Mutating a minibinder against the bacterial UPF0297 protein lmo1503

Our target is the bacterial UPF0297 protein lmo1503, with this sequence: MDSKDQTMFYNFGDDSIEEDVKKLMKQVYVALEEKGYNPVNQIVGYLLSGDPAYIPRHKDARSMIRRLERDEIIEELVKAYLKNNEIGEK

We start from this 94-residue minibinder: SMSMKEAFEELVKKIEEAIEKTGGNFSPDLIAAIILTVQLGQVLVSGKISKEKFERYKELLKMLAEHEEKFLKEEGADEVLKAIEEFVKAVEAN

Predicted complex (target, then binder):
């Protein structure tokens, strides 16, 4: 069926990945702040290197980030950035 | 013409030079876009994704590069944007 129609059927699989990325970002950011890191620096370090040591085990953050392939995380971050900049007047 | 990997390495070099010259004084939106461009570029040149993912990520790279053009007036951005354009061309050739 035509993907132009914004139905619940089209969003079904994509919502699952987006929810995992949102959950990961929230937990990882909080865990990094609590451990005294700059969260952005550590997340970027992980994405560049693949080294999970950038992400602490605190609050399951390391386990959470390892649930997703790095390319899938990057894809969702790019899509979110583009969406925000297409919508985000105001 | 440059291979995709060579064009990516040149892009990283131009970004590093631009950061050194400007002290990293780019707007936050441009910095975020550059980081995402590098991350996506690393995936594209890795040789470790399916053809379906490659084609999808290539389209995202083109959209991101088009968006980045709006930062042309920022001091030091023009060299980075030119390197991004060359990288996009190399990806499109593959």
């Amino acid at each position: 069926m035509d993907s132009k129609d914004q139905t619940m059927f089209y969003n079904f699989g994509d919502d699952s990945i987006e929810e995992d990325v949102k959950k990961l970002m929230k937990q990882v950011y909080v865990a990094l702040e609590e451990k005294g890191y700059n969260p952005v620096n550590q997340i970027v370090g992980y994405l560049l290197s693949g080294d999970p040591a950038y992400i602490p085990r605190h609050k399951d953050a390391r386990s959470m980030i390892r649930r997703l392939e790095r390319d899938e995380i990057i894809e969702e971050l790019v899509k979110a950035y583009l969406k925000n900049n297409e919508i985000g007047e105001k | 013409s440059m291979s995709m990997k060579e064009a990516f390495e040149e892009l990283v070099k131009k970004i590093e030079e631009a950061i050194e010259k400007t002290g990293g004084n780019f707007s936050p939106d441009l910095i975020a876009a550059i980081i995402l461009t590098v991350q996506l570029g690393q995936v594209l040149v890795s040789g470790k994704i399916s053809k379906e993912k490659f084609e999808r990520y290539k389209e995202l790279l083109k959209m991101l590069a088009e968006h980045e053009e709006k930062f042309l007036k920022e001091e030091g951005a023009d060299e980075v944007l030119k390197a991004i354009e060359e990288f996009v061309k190399a990806v499109e050739a593959n």

All the structures and outcomes that follow are predictions from a model, and none has been checked by experiment.

Our first step puts the mutation L64R into the starting binder, and the result is a large predicted loss. L64, on the binder's third helix, rests against the target's V78, Y81 and L82. With arginine there, the binder cannot be placed reliably, probably because a charge is unwelcome among such hydrophobic neighbours. The template, meaning the best design so far, stays as it is.

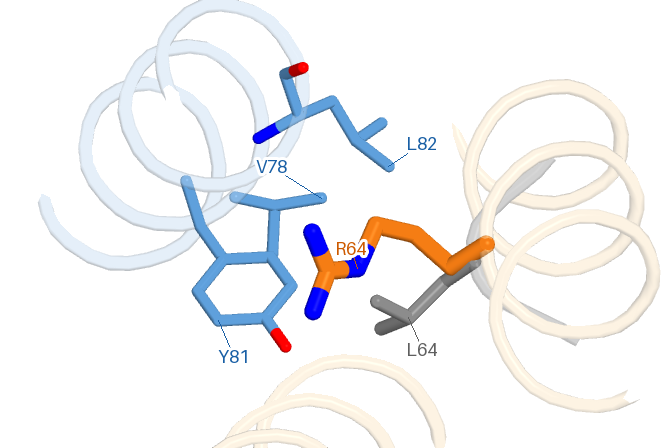
L64R, overlaid on the earlier pose, beside target V78, Y81 and L82, with the old side chain gray, the new one orange and target residues blue. These views use one predicted model apiece and draw its polar contacts as dashes; the text follows the consensus of the predictions, so the two can differ.

Next we pair K53Y with L60M, both on the third helix, and again get a large predicted loss. K53 forms salt bridges with the target's D71 and E72, while L60 lies against its E75, V78 and K79. The variant has no dependable binding geometry. Removing the positive charge could be responsible, as could exchanging leucine for a more flexible chain.

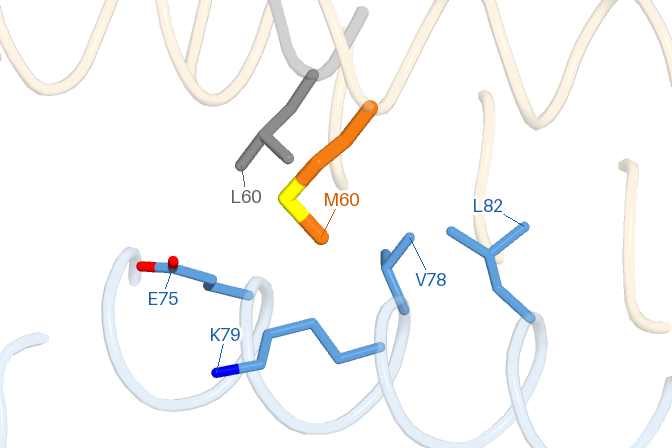
L60M with target E75, V78, K79 and L82.

On the second helix, L36K and V43H together bring a large predicted loss. L36 nestles against the target's L77, V78 and Y81, and V43 touches its D71. How the variant would dock is uncertain. Burying a lysine in that hydrophobic patch looks costly, although we cannot separate its effect from the histidine's.

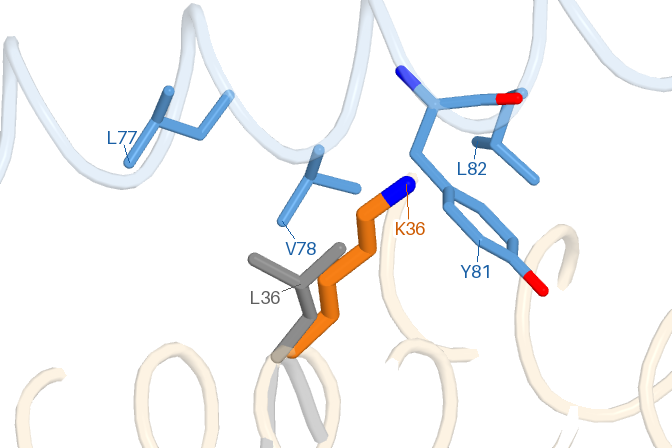
L36K, overlaid on the earlier pose, with target L77, V78, Y81 and L82.

Now take A32E with Q39A, on the same helix. This is a predicted gain, and the pair becomes the template. Glutamate at 32 leans on the target's Y81, as alanine did. Alanine at 39 keeps target I74 but gives up L47 and L48. Nearby, binder Q42 gains a hydrogen bond to the backbone of target L48, and binder R56 settles against target E75. Taking a polar amide out of a hydrophobic patch may help, but this step alone cannot assign the credit.

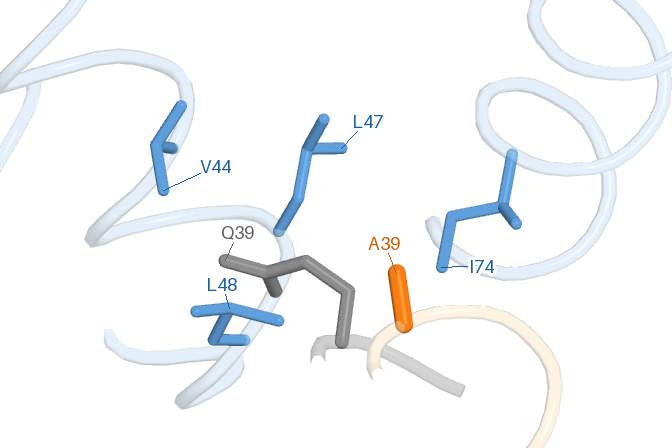
Q39A with target V44, L47, L48 and I74.

With L64P we see a large predicted loss. In this template the leucine contacts the target's Y81, and with proline no convincing complex emerges. Proline lacks the backbone hydrogen that a helix uses for bonding, so it may distort the third helix as well as remove that contact.

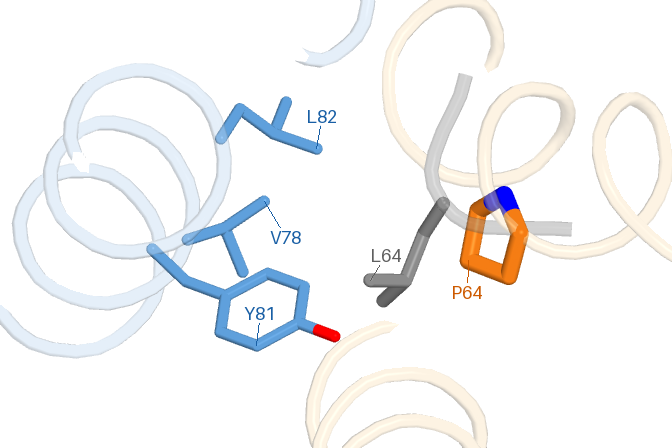
L64P with target V78, Y81 and L82.

R56E reverses a charge on the third helix and gives a predicted loss. The arginine lies against the target's E75 and forms a salt bridge with it. Glutamate finds a new partner in target K79, but it also puts a negative charge next to E75. Binder K53 loses its bridge to target E72, and binder L60 loses touch with E75 and K79. The new pairing apparently cannot make up for all this.

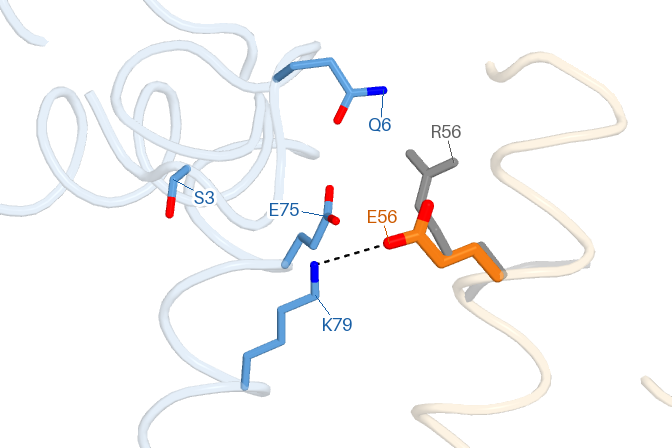
R56E with target S3, Q6, E75 and K79.

Combining L40M with L64G produces a large predicted loss. L40, on the second helix, meets the target's I74, and L64 meets its Y81. The variant's position on the target is unresolved. Glycine removes a hydrophobic side chain and tends to loosen a helix, which makes it a plausible cause, though the methionine may contribute.

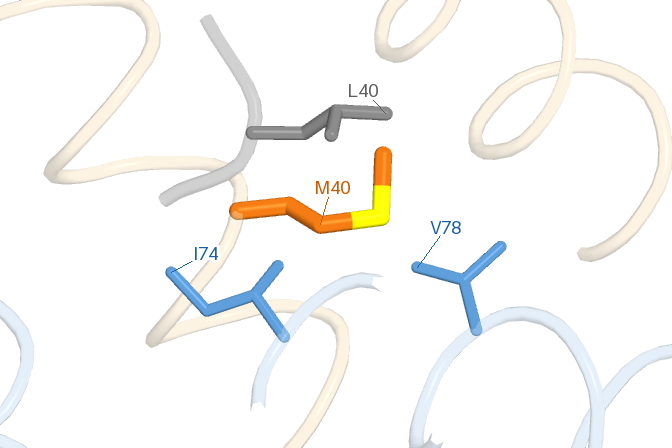
L40M with target I74 and V78.

E32A restores the original alanine, and it is a predicted gain that we carry forward. Either residue touches the target's Y81, but with alanine, binder D29 also rests against that tyrosine and hydrogen bonds to it. Perhaps the smaller, neutral side chain lets the nearby aspartate approach. The template now differs from the start only by Q39A, so that mutation is favorable by itself.

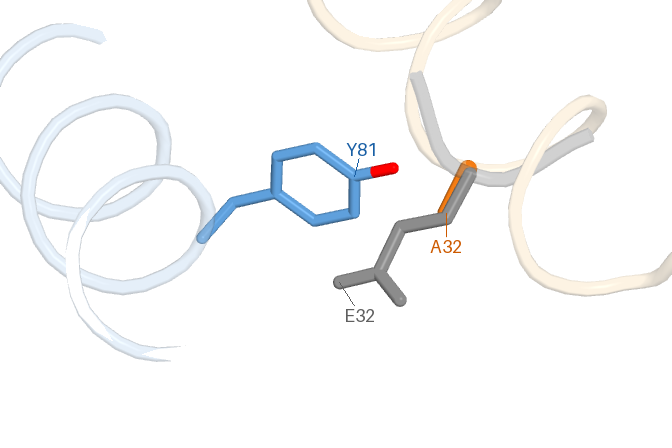
E32A with target Y81.

What about Q42Y, on the second helix? It comes out as a predicted loss. The glutamine lies against the target's L48 and hydrogen bonds both to that residue's backbone and to target R70. Tyrosine only grazes L48 and makes neither bond, while binder D29 stops resting against target Y81. This site seems to suit a flexible amide better than a bulky ring.

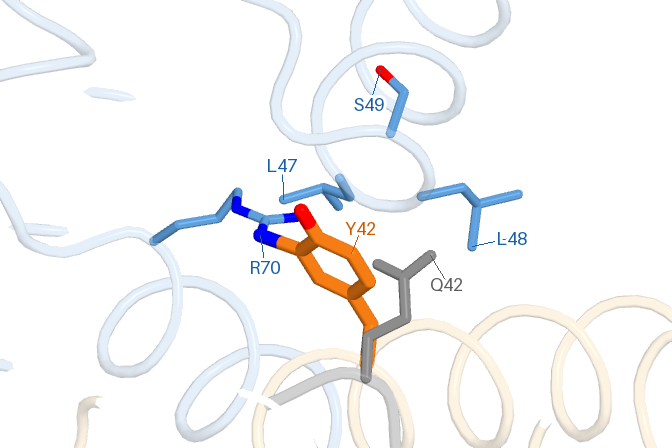
Q42Y with target L47, L48, S49 and R70.

We then try V43A with L64F, for a large predicted loss. Alanine hardly reaches the target's D71, which valine contacts. Phenylalanine keeps the leucine's partners, target V78, Y81 and L82, yet binder D29 and A33 lose contacts with Y81. The larger ring may disturb the fit around that tyrosine, or the smaller alanine may let the second helix shift.

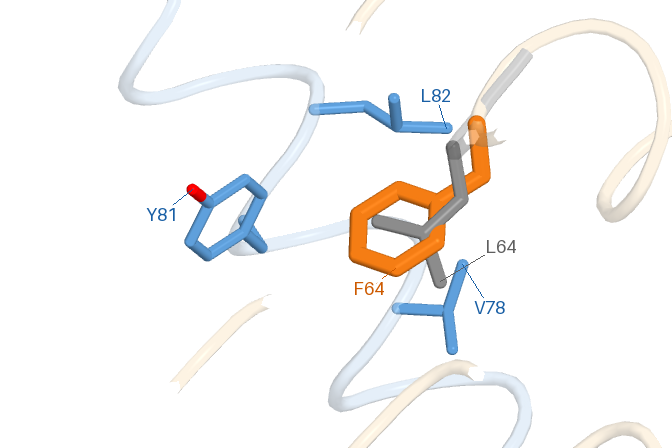
L64F with target V78, Y81 and L82.

For A39S with R56K, the outcome is a predicted loss. Serine still touches the target's I74, and lysine keeps both the contact and the salt bridge with its E75. Farther away, binder D29 loses its hydrogen bond and packing with target Y81. The contacts at the mutated positions do not explain the result.

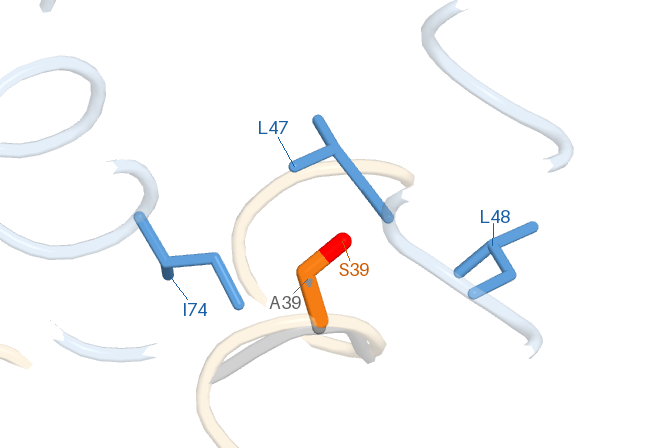
A39S with target L47, L48 and I74.

A39L and E66P together yield a predicted gain, and both enter the template. Where alanine reaches only the target's I74, leucine also reaches its L47 and L48, although binder V38 loses contact with L48. Leucine thus covers the same patch as the original glutamine, with a hydrocarbon in place of an amide. That is the likelier source of the gain, since position 66, on the third helix, makes no lasting target contact before or after. Still, neither mutation is tested alone.

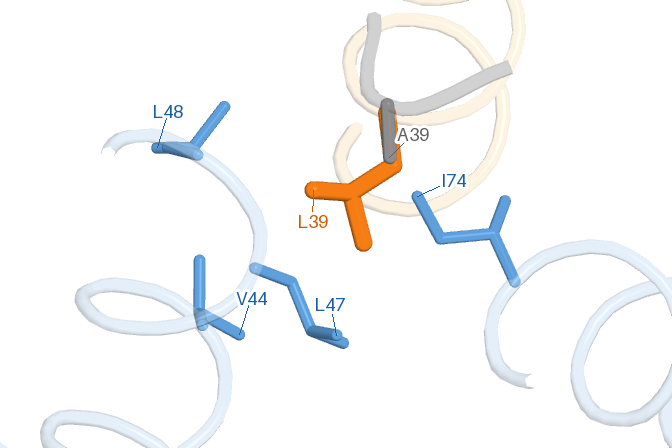
A39L with target V44, L47, L48 and I74.

Putting K53R and L60F on this template leads to a large predicted loss. Arginine touches and bridges to the target's D71, but lacks the lysine's bridge to E72. Phenylalanine keeps target E75, V78 and K79 and adds L82. Meanwhile binder L40 moves from target I74 to V78, and target D71 loses its contact with binder V43 and a hydrogen bond from binder Y57. The added bulk may push the surrounding interface out of register.

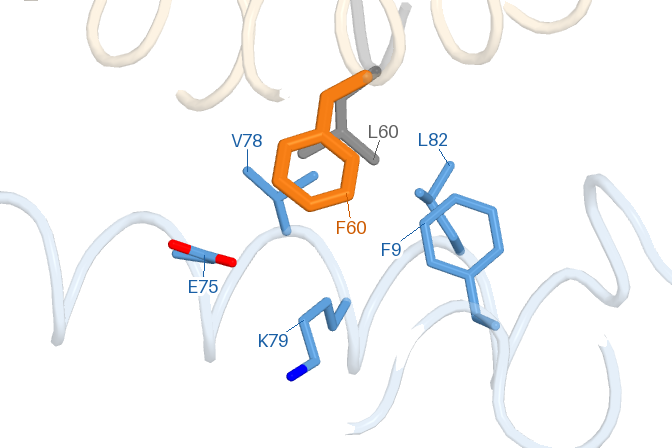
L60F with target F9, E75, V78, K79 and L82.

The pair L36K and L40R registers a large predicted loss. Between them, these leucines cover the target's I74, L77, V78 and Y81, and their replacement leaves no trustworthy arrangement of the complex. Presumably the charged groups would have to shed water against a surface that offers them little in return.

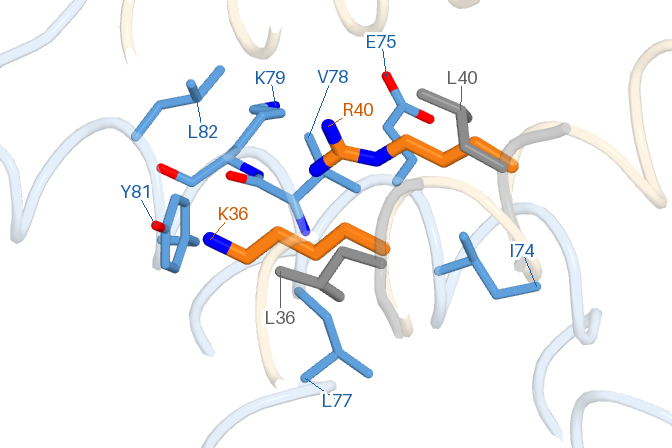
L36K and L40R, overlaid on the earlier pose, with target I74, E75, L77, V78, K79, Y81 and L82.

When we make V43G with L64V, a large predicted loss follows. In the template, V43 meets the target's D71, and L64 meets its Y81 and L82. The variant cannot be docked with any certainty. Both replacements are smaller and less suited to a helix, so poorer packing and a less stable fold are both possible.

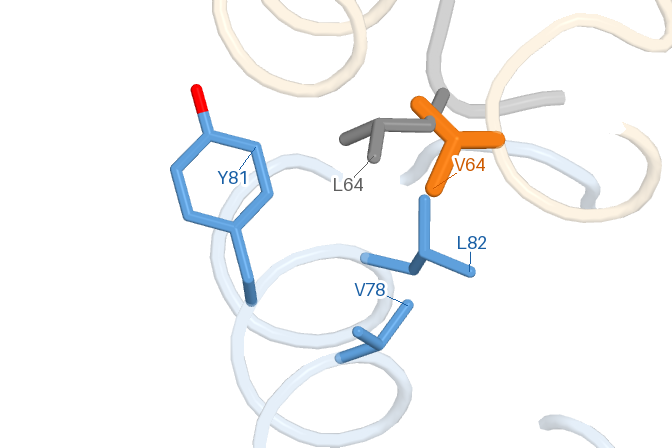
L64V with target V78, Y81 and L82.

T22S on the first helix, together with I31Q on the second, leaves the prediction essentially unchanged, and we keep the existing template. Neither position engages the target consistently, with either the old or the new residue, which probably explains the tolerance.

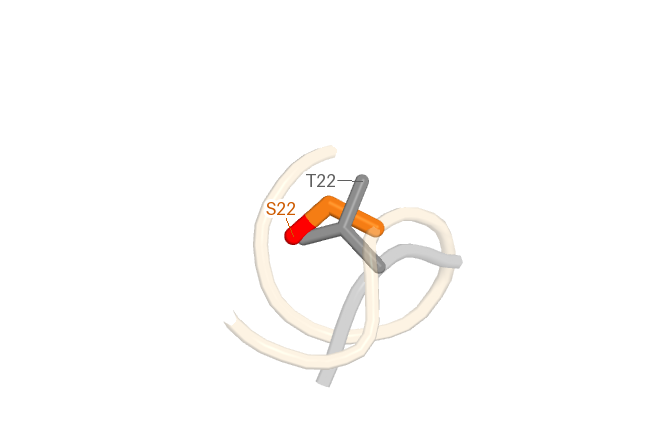
T22S, with no target residue near enough to be drawn.

L60V, on its own, causes a large predicted loss. Leucine spans the target's E75, V78 and K79, whereas valine reaches only V78. Binder Y57 also loses its hydrogen bond to the backbone of target D71. Being hydrophobic is apparently not enough here, and the side chain seems to need leucine's reach and shape.

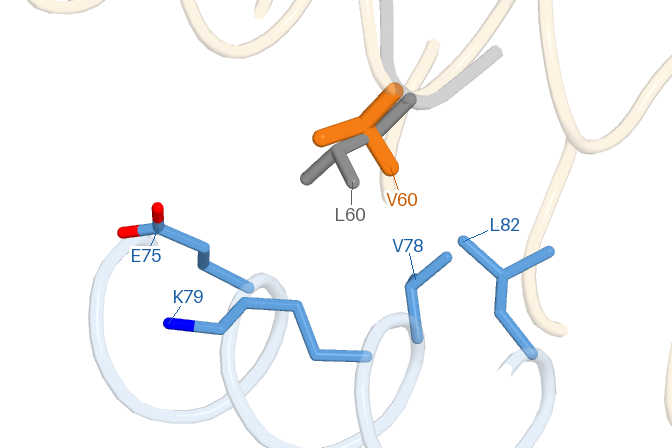
L60V with target E75, V78, K79 and L82.

Now we combine L36H with Y57F, and the predicted loss is large. Histidine retains the target's V78 and Y81 but lets go of L77. Phenylalanine, on the third helix, still lies against target D71 and E75, but without the hydroxyl it hydrogen bonds to neither. Binder L40 and V43 pick up hydrophobic contacts, while binder D29 and A33 lose their links to target Y81, and binder K53 its bridge to E72. Either mutation could drive this rearrangement.

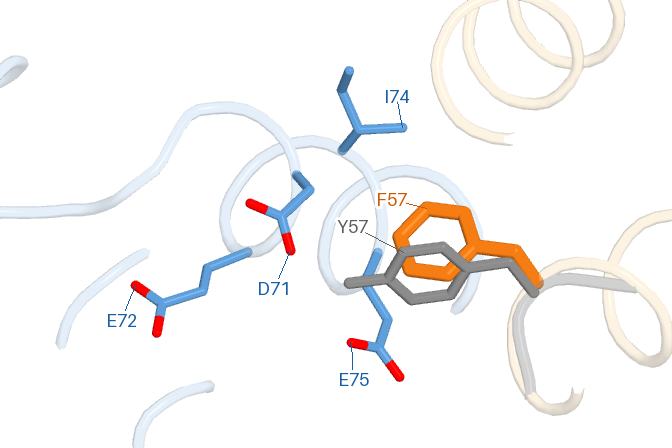
Y57F with target D71, E72, I74 and E75.

The best design overall is therefore the template made by A39L and E66P. It differs from the start by Q39L and E66P, represents a large predicted gain over it, and has a confidently modelled interface. Here is its sequence: SMSMKEAFEELVKKIEEAIEKTGGNFSPDLIAAIILTVLLGQVLVSGKISKEKFERYKELLKMLAPHEEKFLKEEGADEVLKAIEEFVKAVEAN

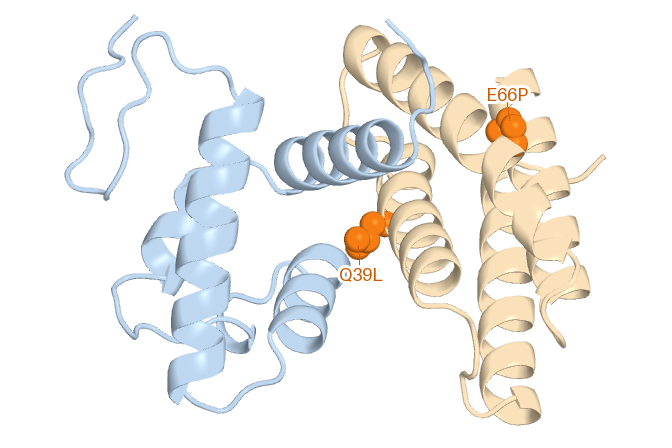
The whole final complex, with the target pale blue, the binder pale orange and the side chains changed by Q39L and E66P as orange spheres.

So what does this target want from a binder? The predictions favor a hydrophobic core presented by the second and third helices, with leucines at 36, 39, 40, 60 and 64 covering the target's L47, L48, I74, L77, V78, Y81 and L82. The evidence for leucine is most direct at 60 and 64, where single mutations bring large predicted losses. At 36, 39 and 40 it comes from paired mutations, as it does for valine at 43.

Around that core, the predictions favor positive side chains at binder positions 53 and 56, facing the target's D71, E72 and E75, and probably a hydrogen-bonding tyrosine at 57. They also favor glutamine at 42, which bonds to the backbone of target L48, and a small alanine at 32 beside target Y81. They argue against charges in the core, an acid facing target E75, proline at 64, and shrinking or enlarging the core leucines, even when a larger residue touches more of the target.